The target is a bacterial dipeptidyl-peptidase SH3 domain-containing protein from Alphaproteobacteria, possibly one domain of it: MSASPHYPIPTGQLSLSGPIARPEPGTLPIRGDVAHIALSDRFLVPHYVVPTIMEVAASAAPVYLAMDRESDVILTLEPGATFEALDVTSNWVWGCCGPEGPSGYVARDAFAG

The starting design is a 68-residue minibinder: QRYFLANLSKSEKKEFIKAKAIRQGFDIDNIEELREQLRDILNYGDNSGISEEYKEEILQEFMEILQQ

Folding the sequences together gives this model.
């Protein structure tokens, strides 16, 4: 069972000066086209996403740096752990462990439902 | 809704993106610099698997939004 958490939409808060340097991949839930809605006051992207909660099924689920099972594993989610899904495809879920990261790719079939 | 901005009208989306760009220090009046900065954004973390064609479509959309 999945539910979308509520994140306040930033109002009036300003970035300091200039475009902010992008973090290293996998450290925050942002990629070139999409960012977690909680980052909308810090980073400019064309799309911001309110996450959907997904739950890891019976087997532990590695979080990969890329859509490739041979890419680095950032961490491994335990069975029953929640994951904030930001982009769900038939084979992969891109998401994060909260708005301050980390973020990465988990095989779609690792989740219940 | 999956994308927050998809819930906004066309006009609301433009105002949201433009305000964010200005607040984050983008110079929306320097068209050539703006385009390069937006391209750098879209090229960040190519491990996302987005195509070069999609990046160009999004870049053009960004430029249109910010130049209105």
């Amino acid at each position: 069972m999945s539910a979308s958490p509520h994140y306040p939409i930033p109002t009036g808060q300003l970035s300091l000066s200039g475009p902010i340097a992008r973090p290293e991949p996998g450290t925050l839930p942002i990629r070139g086209d999409v960012a977690h809605i909680a980052l909308s006051d810090r980073f400019l992207v064309p799309h911001y996403v309110v996450p959907t909660i997904m739950e890891v099924a019976a087997s532990a689920a590695p979080v990969y740096l890329a859509m490739d099972r041979e890419s680095d594993v950032i961490l491994t989610l335990e069975p029953g752990a929640t994951f904030e899904a930001l982009d769900v495809t038939s084979n992969w879920v891109w998401g994060c462990c909260g708005p301050e990261g980390p973020s990465g790719y988990v095989a779609r079939d690792a989740f219940a439902g | 809704q999956r994308y927050f901005l998809a819930n906004l009208s066309k006009s609301e989306k433009k105002e949201f993106i433009k305000a964010k760009a200005i607040r984050q220090g983008f110079d929306i009046d320097n068209i050539e610099e703006l385009r390069e900065q937006l391209r750098d954004i879209l090229n960040y973390g190519d491990n996302s698997g987005i195509s070069e064609e999609y990046k160009e479509e999004i870049l053009q959309e960004f430029m249109e939004i910010l130049q209105q």

The site centres on the target's Arg42 to Val49, a largely hydrophobic stretch running from loop into strand, flanked by loops bearing Pro19, Arg22 and Arg31. The binder lays its N-terminal segment along the strand and covers the rest with three helices and their connecting loops. All structures and binding effects here come from computation, not experiment. Each variant is compared with the reference, the best design so far, and mutations are always in the binder.

## Variant 1

Phenylalanine 16 to valine, leucine 38 to aspartate and asparagine 47 to leucine together make predicted affinity fall sharply. No reliable pose emerges. Phe16 had packed on the target's Tyr48, Leu38 grazed its Leu44, and Asn47 hydrogen-bonded to its Leu65 backbone. Lost packing, a new charge or the lost bond could each contribute.

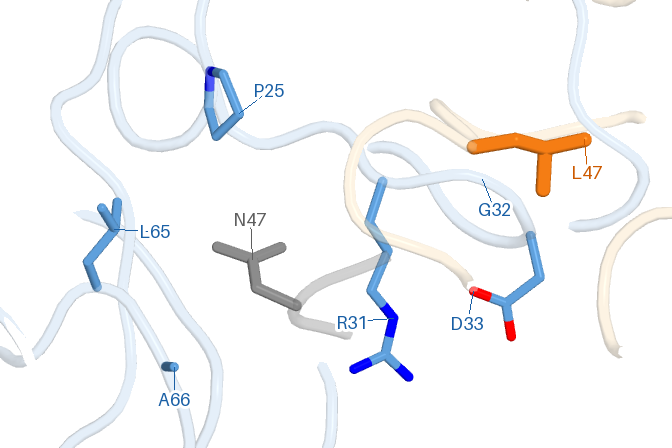
Asparagine 47 to leucine, overlaid on the reference pose near target Leu65 and Ala66, with the old side chain gray, the new orange and the target blue. Each close-up shows one of several predicted models, with close polar atoms joined by dashes; the text follows the consensus of the predictions, so the two can differ.

## Variant 2

Glutamine 24 to asparagine gives a poorer predicted binder. Gln24, in helix 1, packs on target residues Arg42 to Leu44 and hydrogen-bonds to the Leu44 backbone. The variant's pose is uncertain, but an amide held one carbon shorter probably cannot reach as well.

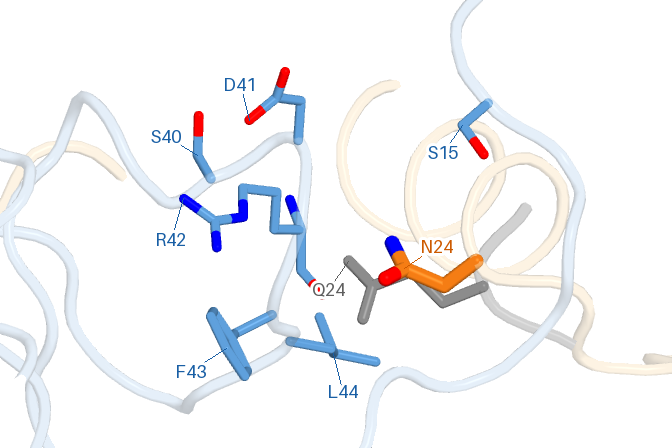
Glutamine 24 to asparagine, beside target Arg42, Phe43 and Leu44.

## Variant 3

With arginine 2 to asparagine, arginine 23 to serine and phenylalanine 62 to histidine, predicted affinity falls. The original side chains touched the target's Val49, Leu14 and Leu44 to Pro46, respectively. Smaller or more polar replacements may cover these hydrophobic surfaces poorly, though no dependable pose confirms it.

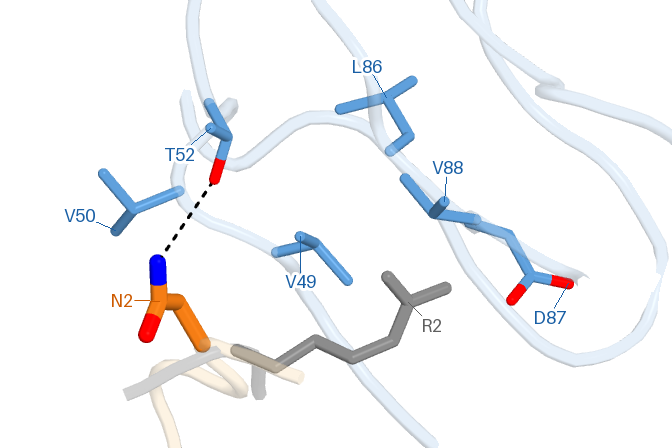
Arginine 2 to asparagine, near target Val49 and Leu86.

## Variant 4

Combining arginine 2 to asparagine, phenylalanine 16 to arginine and tyrosine 44 to arginine yields a much poorer predicted binder. Its placement is unresolved. The binder's Tyr44 had packed on the target's Arg22 and Arg31, where another positive charge could be repelled, but the ring against target Tyr48 is lost too.

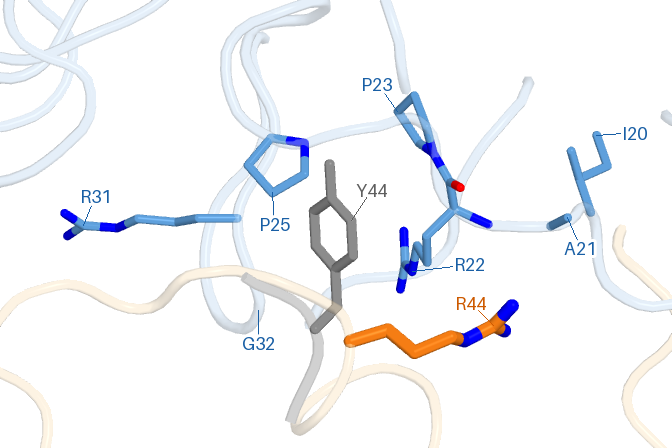
Tyrosine 44 to arginine, overlaid on the reference pose by target Arg22 and Arg31.

## Variant 5

The variant carrying only phenylalanine 62 to tyrosine is expected to be a weaker binder. Phe62, in helix 3, rests on the target's Leu44, Val45 and Pro46. The complex cannot be modelled with confidence, but this nonpolar patch plausibly offers a hydroxyl neither room nor a partner.

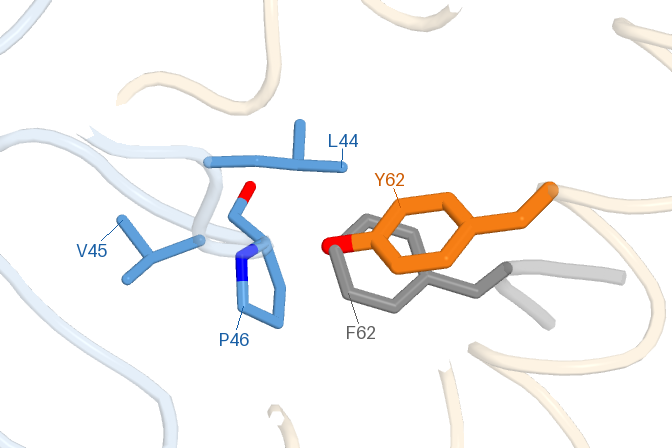
Phenylalanine 62 to tyrosine, against target Leu44, Val45 and Pro46.

## Variant 6

Predicted affinity falls with arginine 2 to asparagine, tyrosine 54 to histidine and phenylalanine 62 to tyrosine. Again there is no trustworthy pose. Tyr54 had hydrogen-bonded to the target's His47, but since Tyr62 is unfavorable alone, we learn little about the other mutations.

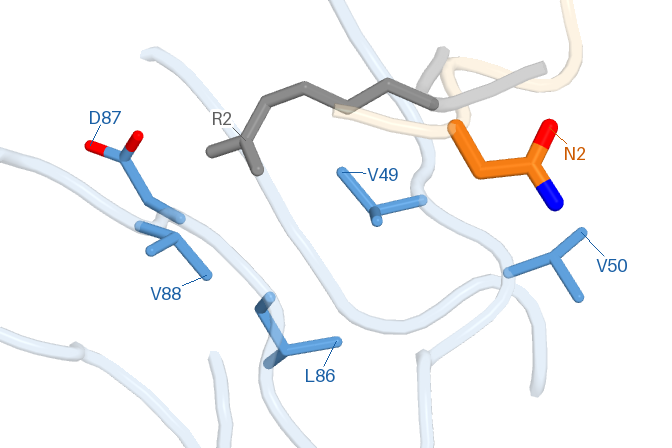
Arginine 2 to asparagine, with target Val49, Val50 and Leu86.

## Variant 7

Arginine 23 to glutamine, leucine 42 to tryptophan and tyrosine 54 to histidine produce a better predicted binder. All three are carried into the new reference.

Leu42, in helix 2, touched only the target's Pro46. The larger tryptophan also reaches Gly32 and Val45 and hydrogen-bonds to the Leu44 backbone. Position 23 trades target Leu14 for Asp41, while His54 makes no lasting contact. Elsewhere the binder's Asp46 gains a bond to the target's Gly32 backbone, and Arg2 loses its bond to target Leu86. The indole's wider reach is an attractive explanation, but it is not tested alone.

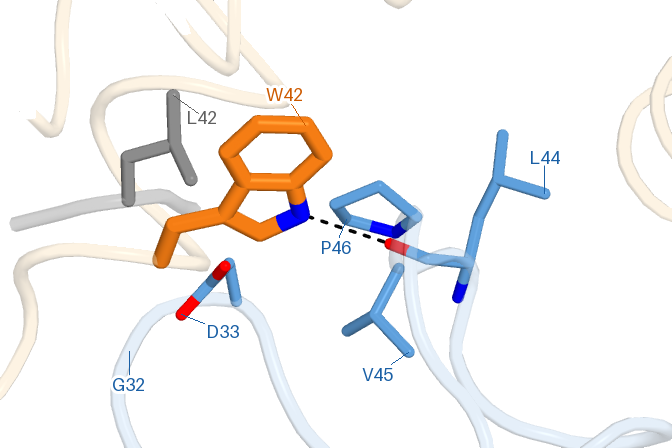
Leucine 42 to tryptophan, among target Gly32, Leu44, Val45 and Pro46.

## Variant 8

Arginine 2 to methionine leaves predicted affinity essentially unchanged. Arg2 now only skims the target, whereas methionine packs on its Val49 and Leu86 and pairs backbone to backbone with Val50. These extra contacts bring no evident benefit, and the reference keeps arginine.

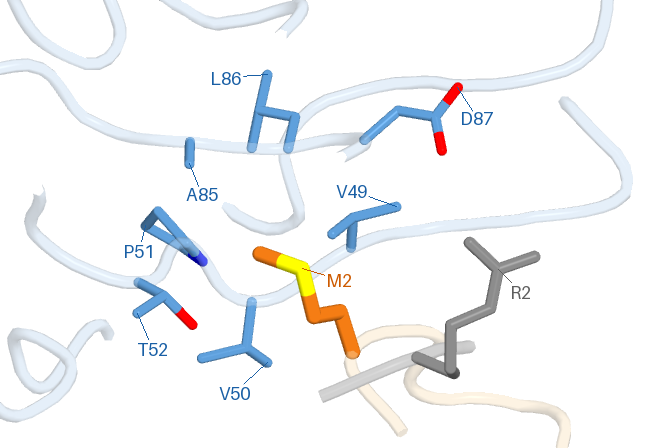
Arginine 2 to methionine, beside target Val49, Val50 and Leu86.

## Variant 9

Changing glutamine 24 to alanine makes predicted affinity fall steeply. In the reference, Gln24 hydrogen-bonds to the target backbone at Ser40, Phe43 and Leu44. A methyl group cannot do this, and alanine barely reaches the target. Taken with the asparagine result, this suggests that both the amide and its reach matter.

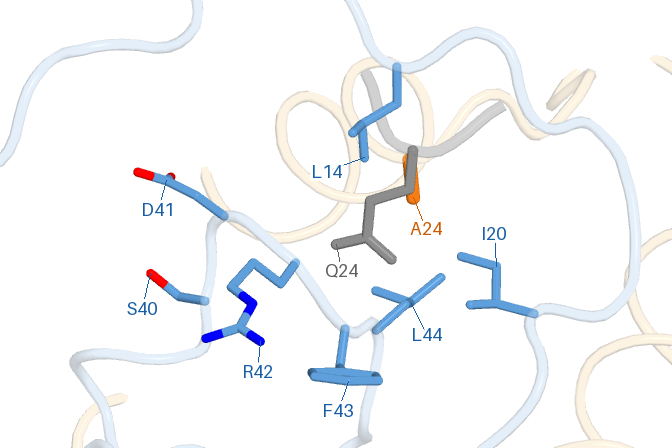
Glutamine 24 to alanine, facing target Ser40, Phe43 and Leu44.

## Variant 10

The design with tyrosine 3 to leucine, leucine 5 to lysine and isoleucine 41 to valine is expected to be a weaker binder. The pose shifts. Position 3 leaves the target's His47 and Val49, position 5 leaves Tyr48, and position 41 moves from Arg22 to Pro19. The binder's Phe4 also loses its backbone bond to Tyr48, suggesting that its neighbours help hold it against the strand.

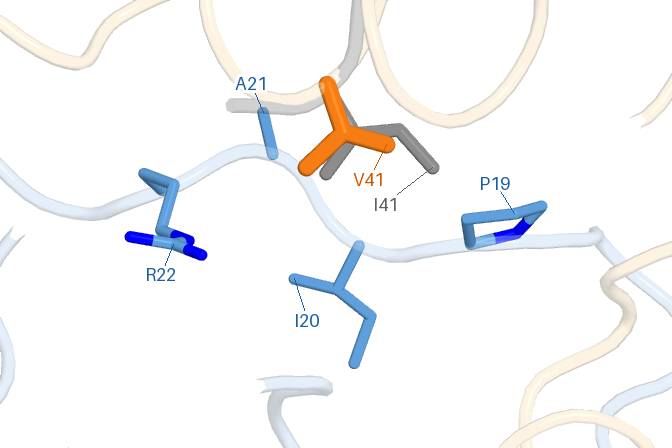
Isoleucine 41 to valine, with the old binder overlaid on the new pose near target Pro19 and Arg22.

## Variant 11

Isoleucine 41 to lysine gives a far poorer predicted binder. Ile41, in helix 2, packs against the target's Arg22. No convincing pose is found, but swapping a branched hydrocarbon for a positive charge beside arginine probably costs packing and adds repulsion.

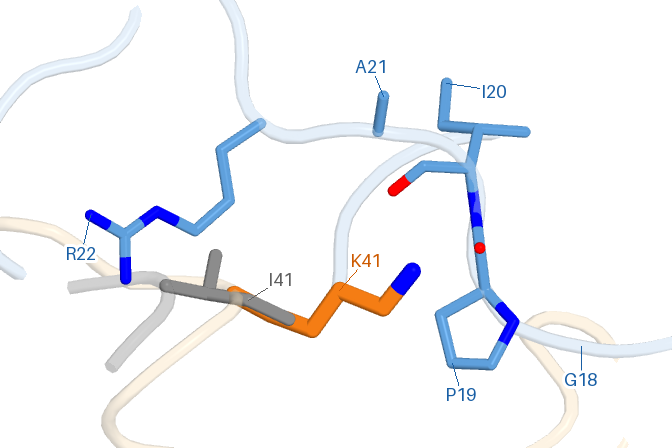
Isoleucine 41 to lysine, overlaid on the reference pose by target Pro19 and Arg22.

## Variant 12

With glycine 25 to alanine, phenylalanine 26 to tryptophan and serine 48 to arginine, predicted affinity falls a long way. The binding mode is undetermined. These loop residues all gain bulk: Gly25 and Phe26 lay by the target's Pro19, and Ser48 against its Arg31. Crowding or charge repulsion could be responsible.

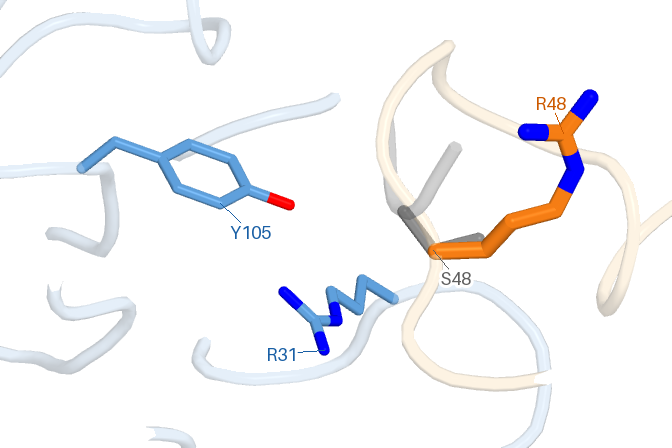
Serine 48 to arginine, overlaid on the reference pose near target Arg31 and Tyr105.

## Variant 13

Glutamine 23 to tyrosine, aspartate 40 to tyrosine and isoleucine 41 to tryptophan make a much poorer predicted binder. Gln23 had touched the target's Asp41 and Ile41 its Arg22, while Asp40 had no stable partner. The rings may not fit, but without a credible pose the cause stays open.

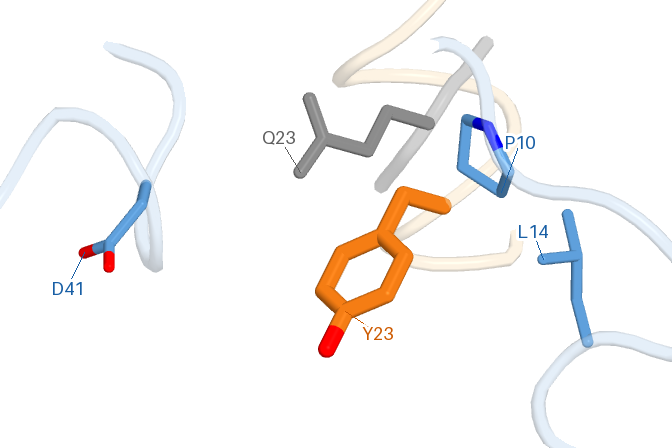
Glutamine 23 to tyrosine, near target Pro10, Leu14 and Asp41.

## Variant 14

With serine 48 to glycine, the design is expected to be a much stronger binder. It becomes the reference.

Ser48 packed on the target's Arg31, whereas glycine only brushes Gly32. New packing appears elsewhere: binder Phe16 on target Ser40, Ile17 on Leu44, and Gln37 on Pro19. Meanwhile the binder's Trp42 gives up its contacts with target Leu44 to Pro46. Glycine may let the loop adopt a shape that seats the helices better, though the contacts alone do not explain so large a gain.

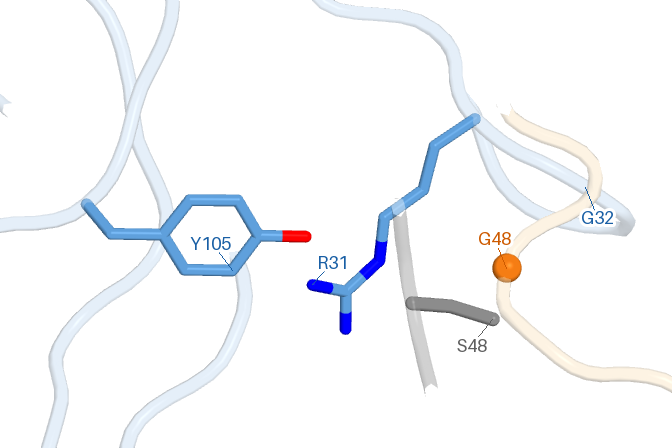
Serine 48 to glycine, beside target Arg31 and Gly32.

## Variant 15

Predicted affinity falls markedly on changing tyrosine 3 to asparagine. The tyrosine ring lies on the target's His47 and Val49, while asparagine makes only glancing contact. This strand surface appears to need a broad side chain, consistent with leucine's failure to hold it earlier.

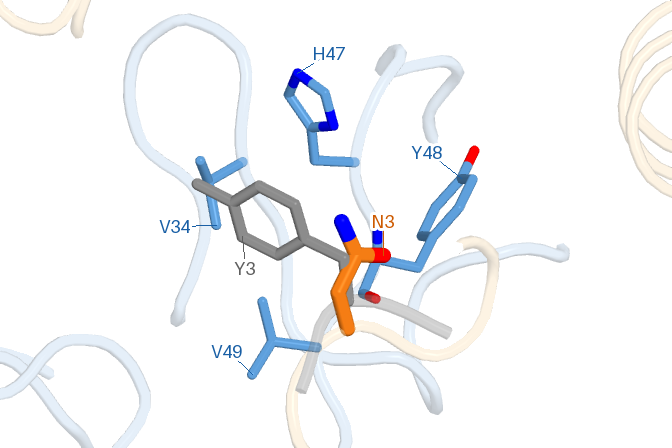
Tyrosine 3 to asparagine, against target His47, Tyr48 and Val49.

## Variant 16

Tyrosine 3 to asparagine, glutamate 33 to lysine and tryptophan 42 to leucine yield a far poorer predicted binder. Asn3 again loses the strand packing, Leu42 scarcely touches the target's Gly32, and position 33 has no settled contact before or after. Asn3 alone is very costly, so the others cannot be judged.

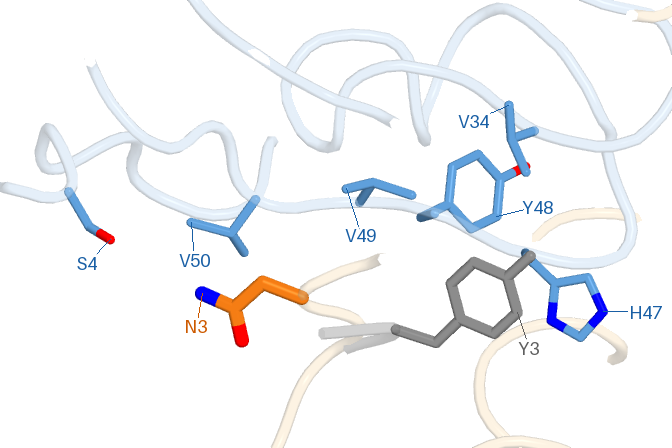
Tyrosine 3 to asparagine, with target Ser4, His47, Val49 and Val50.

## Variant 17

After alanine 21 to valine, glutamine 23 to alanine and tryptophan 42 to tyrosine, the design is expected to be a much weaker binder. No pose is well defined. Valine may crowd the target's Leu44, which Ala21 just touched, while the other mutations could cost packing on its Asp41 and Gly32.

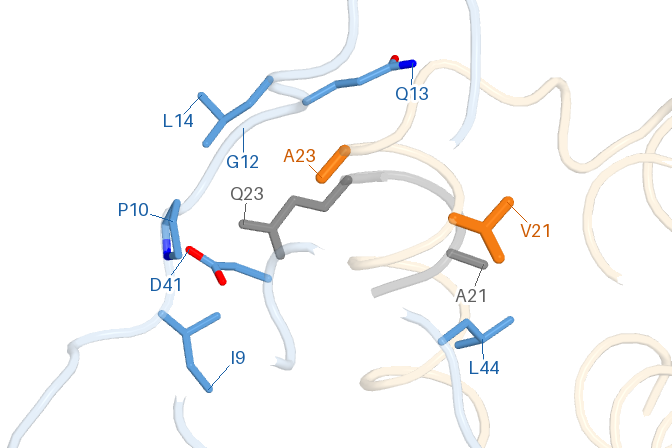
Glutamine 23 to alanine and alanine 21 to valine, overlaid on the reference pose near target Asp41 and Leu44.

## The final design and what the target wants

The best design is variant 14, which carries Gln23, Trp42, Gly48 and His54. It is a far better predicted binder than the start, with a confidently modelled interface.

Its sequence is: QRYFLANLSKSEKKEFIKAKAIQQGFDIDNIEELREQLRDIWNYGDNGGISEEHKEEILQEFMEILQQ

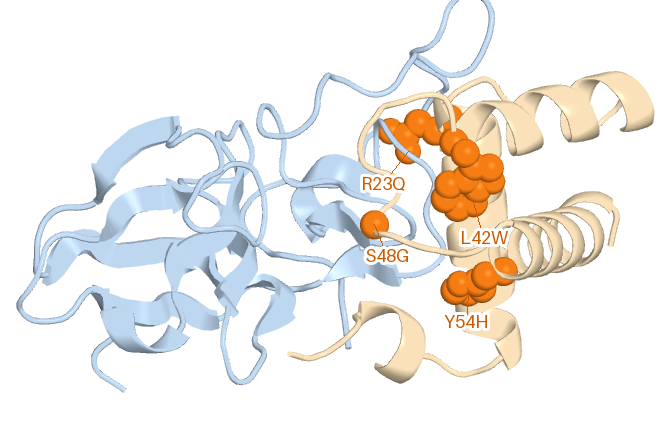
The final complex, with the target pale blue, the binder pale orange and side chains changed from the start as orange spheres.

The predictions favor glutamine at binder position 24, long enough to hydrogen-bond to the target backbone at Ser40, Phe43 and Leu44. They favor aromatic cover of the target's strand, with Tyr3 on His47 and Val49, and Phe4 and Phe16 on Tyr48, where Phe4 also pairs backbones. Binder position 62 is best left a plain phenylalanine over the target's Leu44 to Pro46, position 41 an isoleucine by its Arg22, and position 48 a glycine near its Arg31 and Gly32. Gln23, Trp42 and His54 are supported only as a group, and extra contacts at position 2 bring no predicted gain.

The predictions argue against shortening Gln24, replacing Tyr3 with a small polar residue, adding a hydroxyl to Phe62, and placing positive charge beside the target's Arg22 or, less certainly, its Arg31.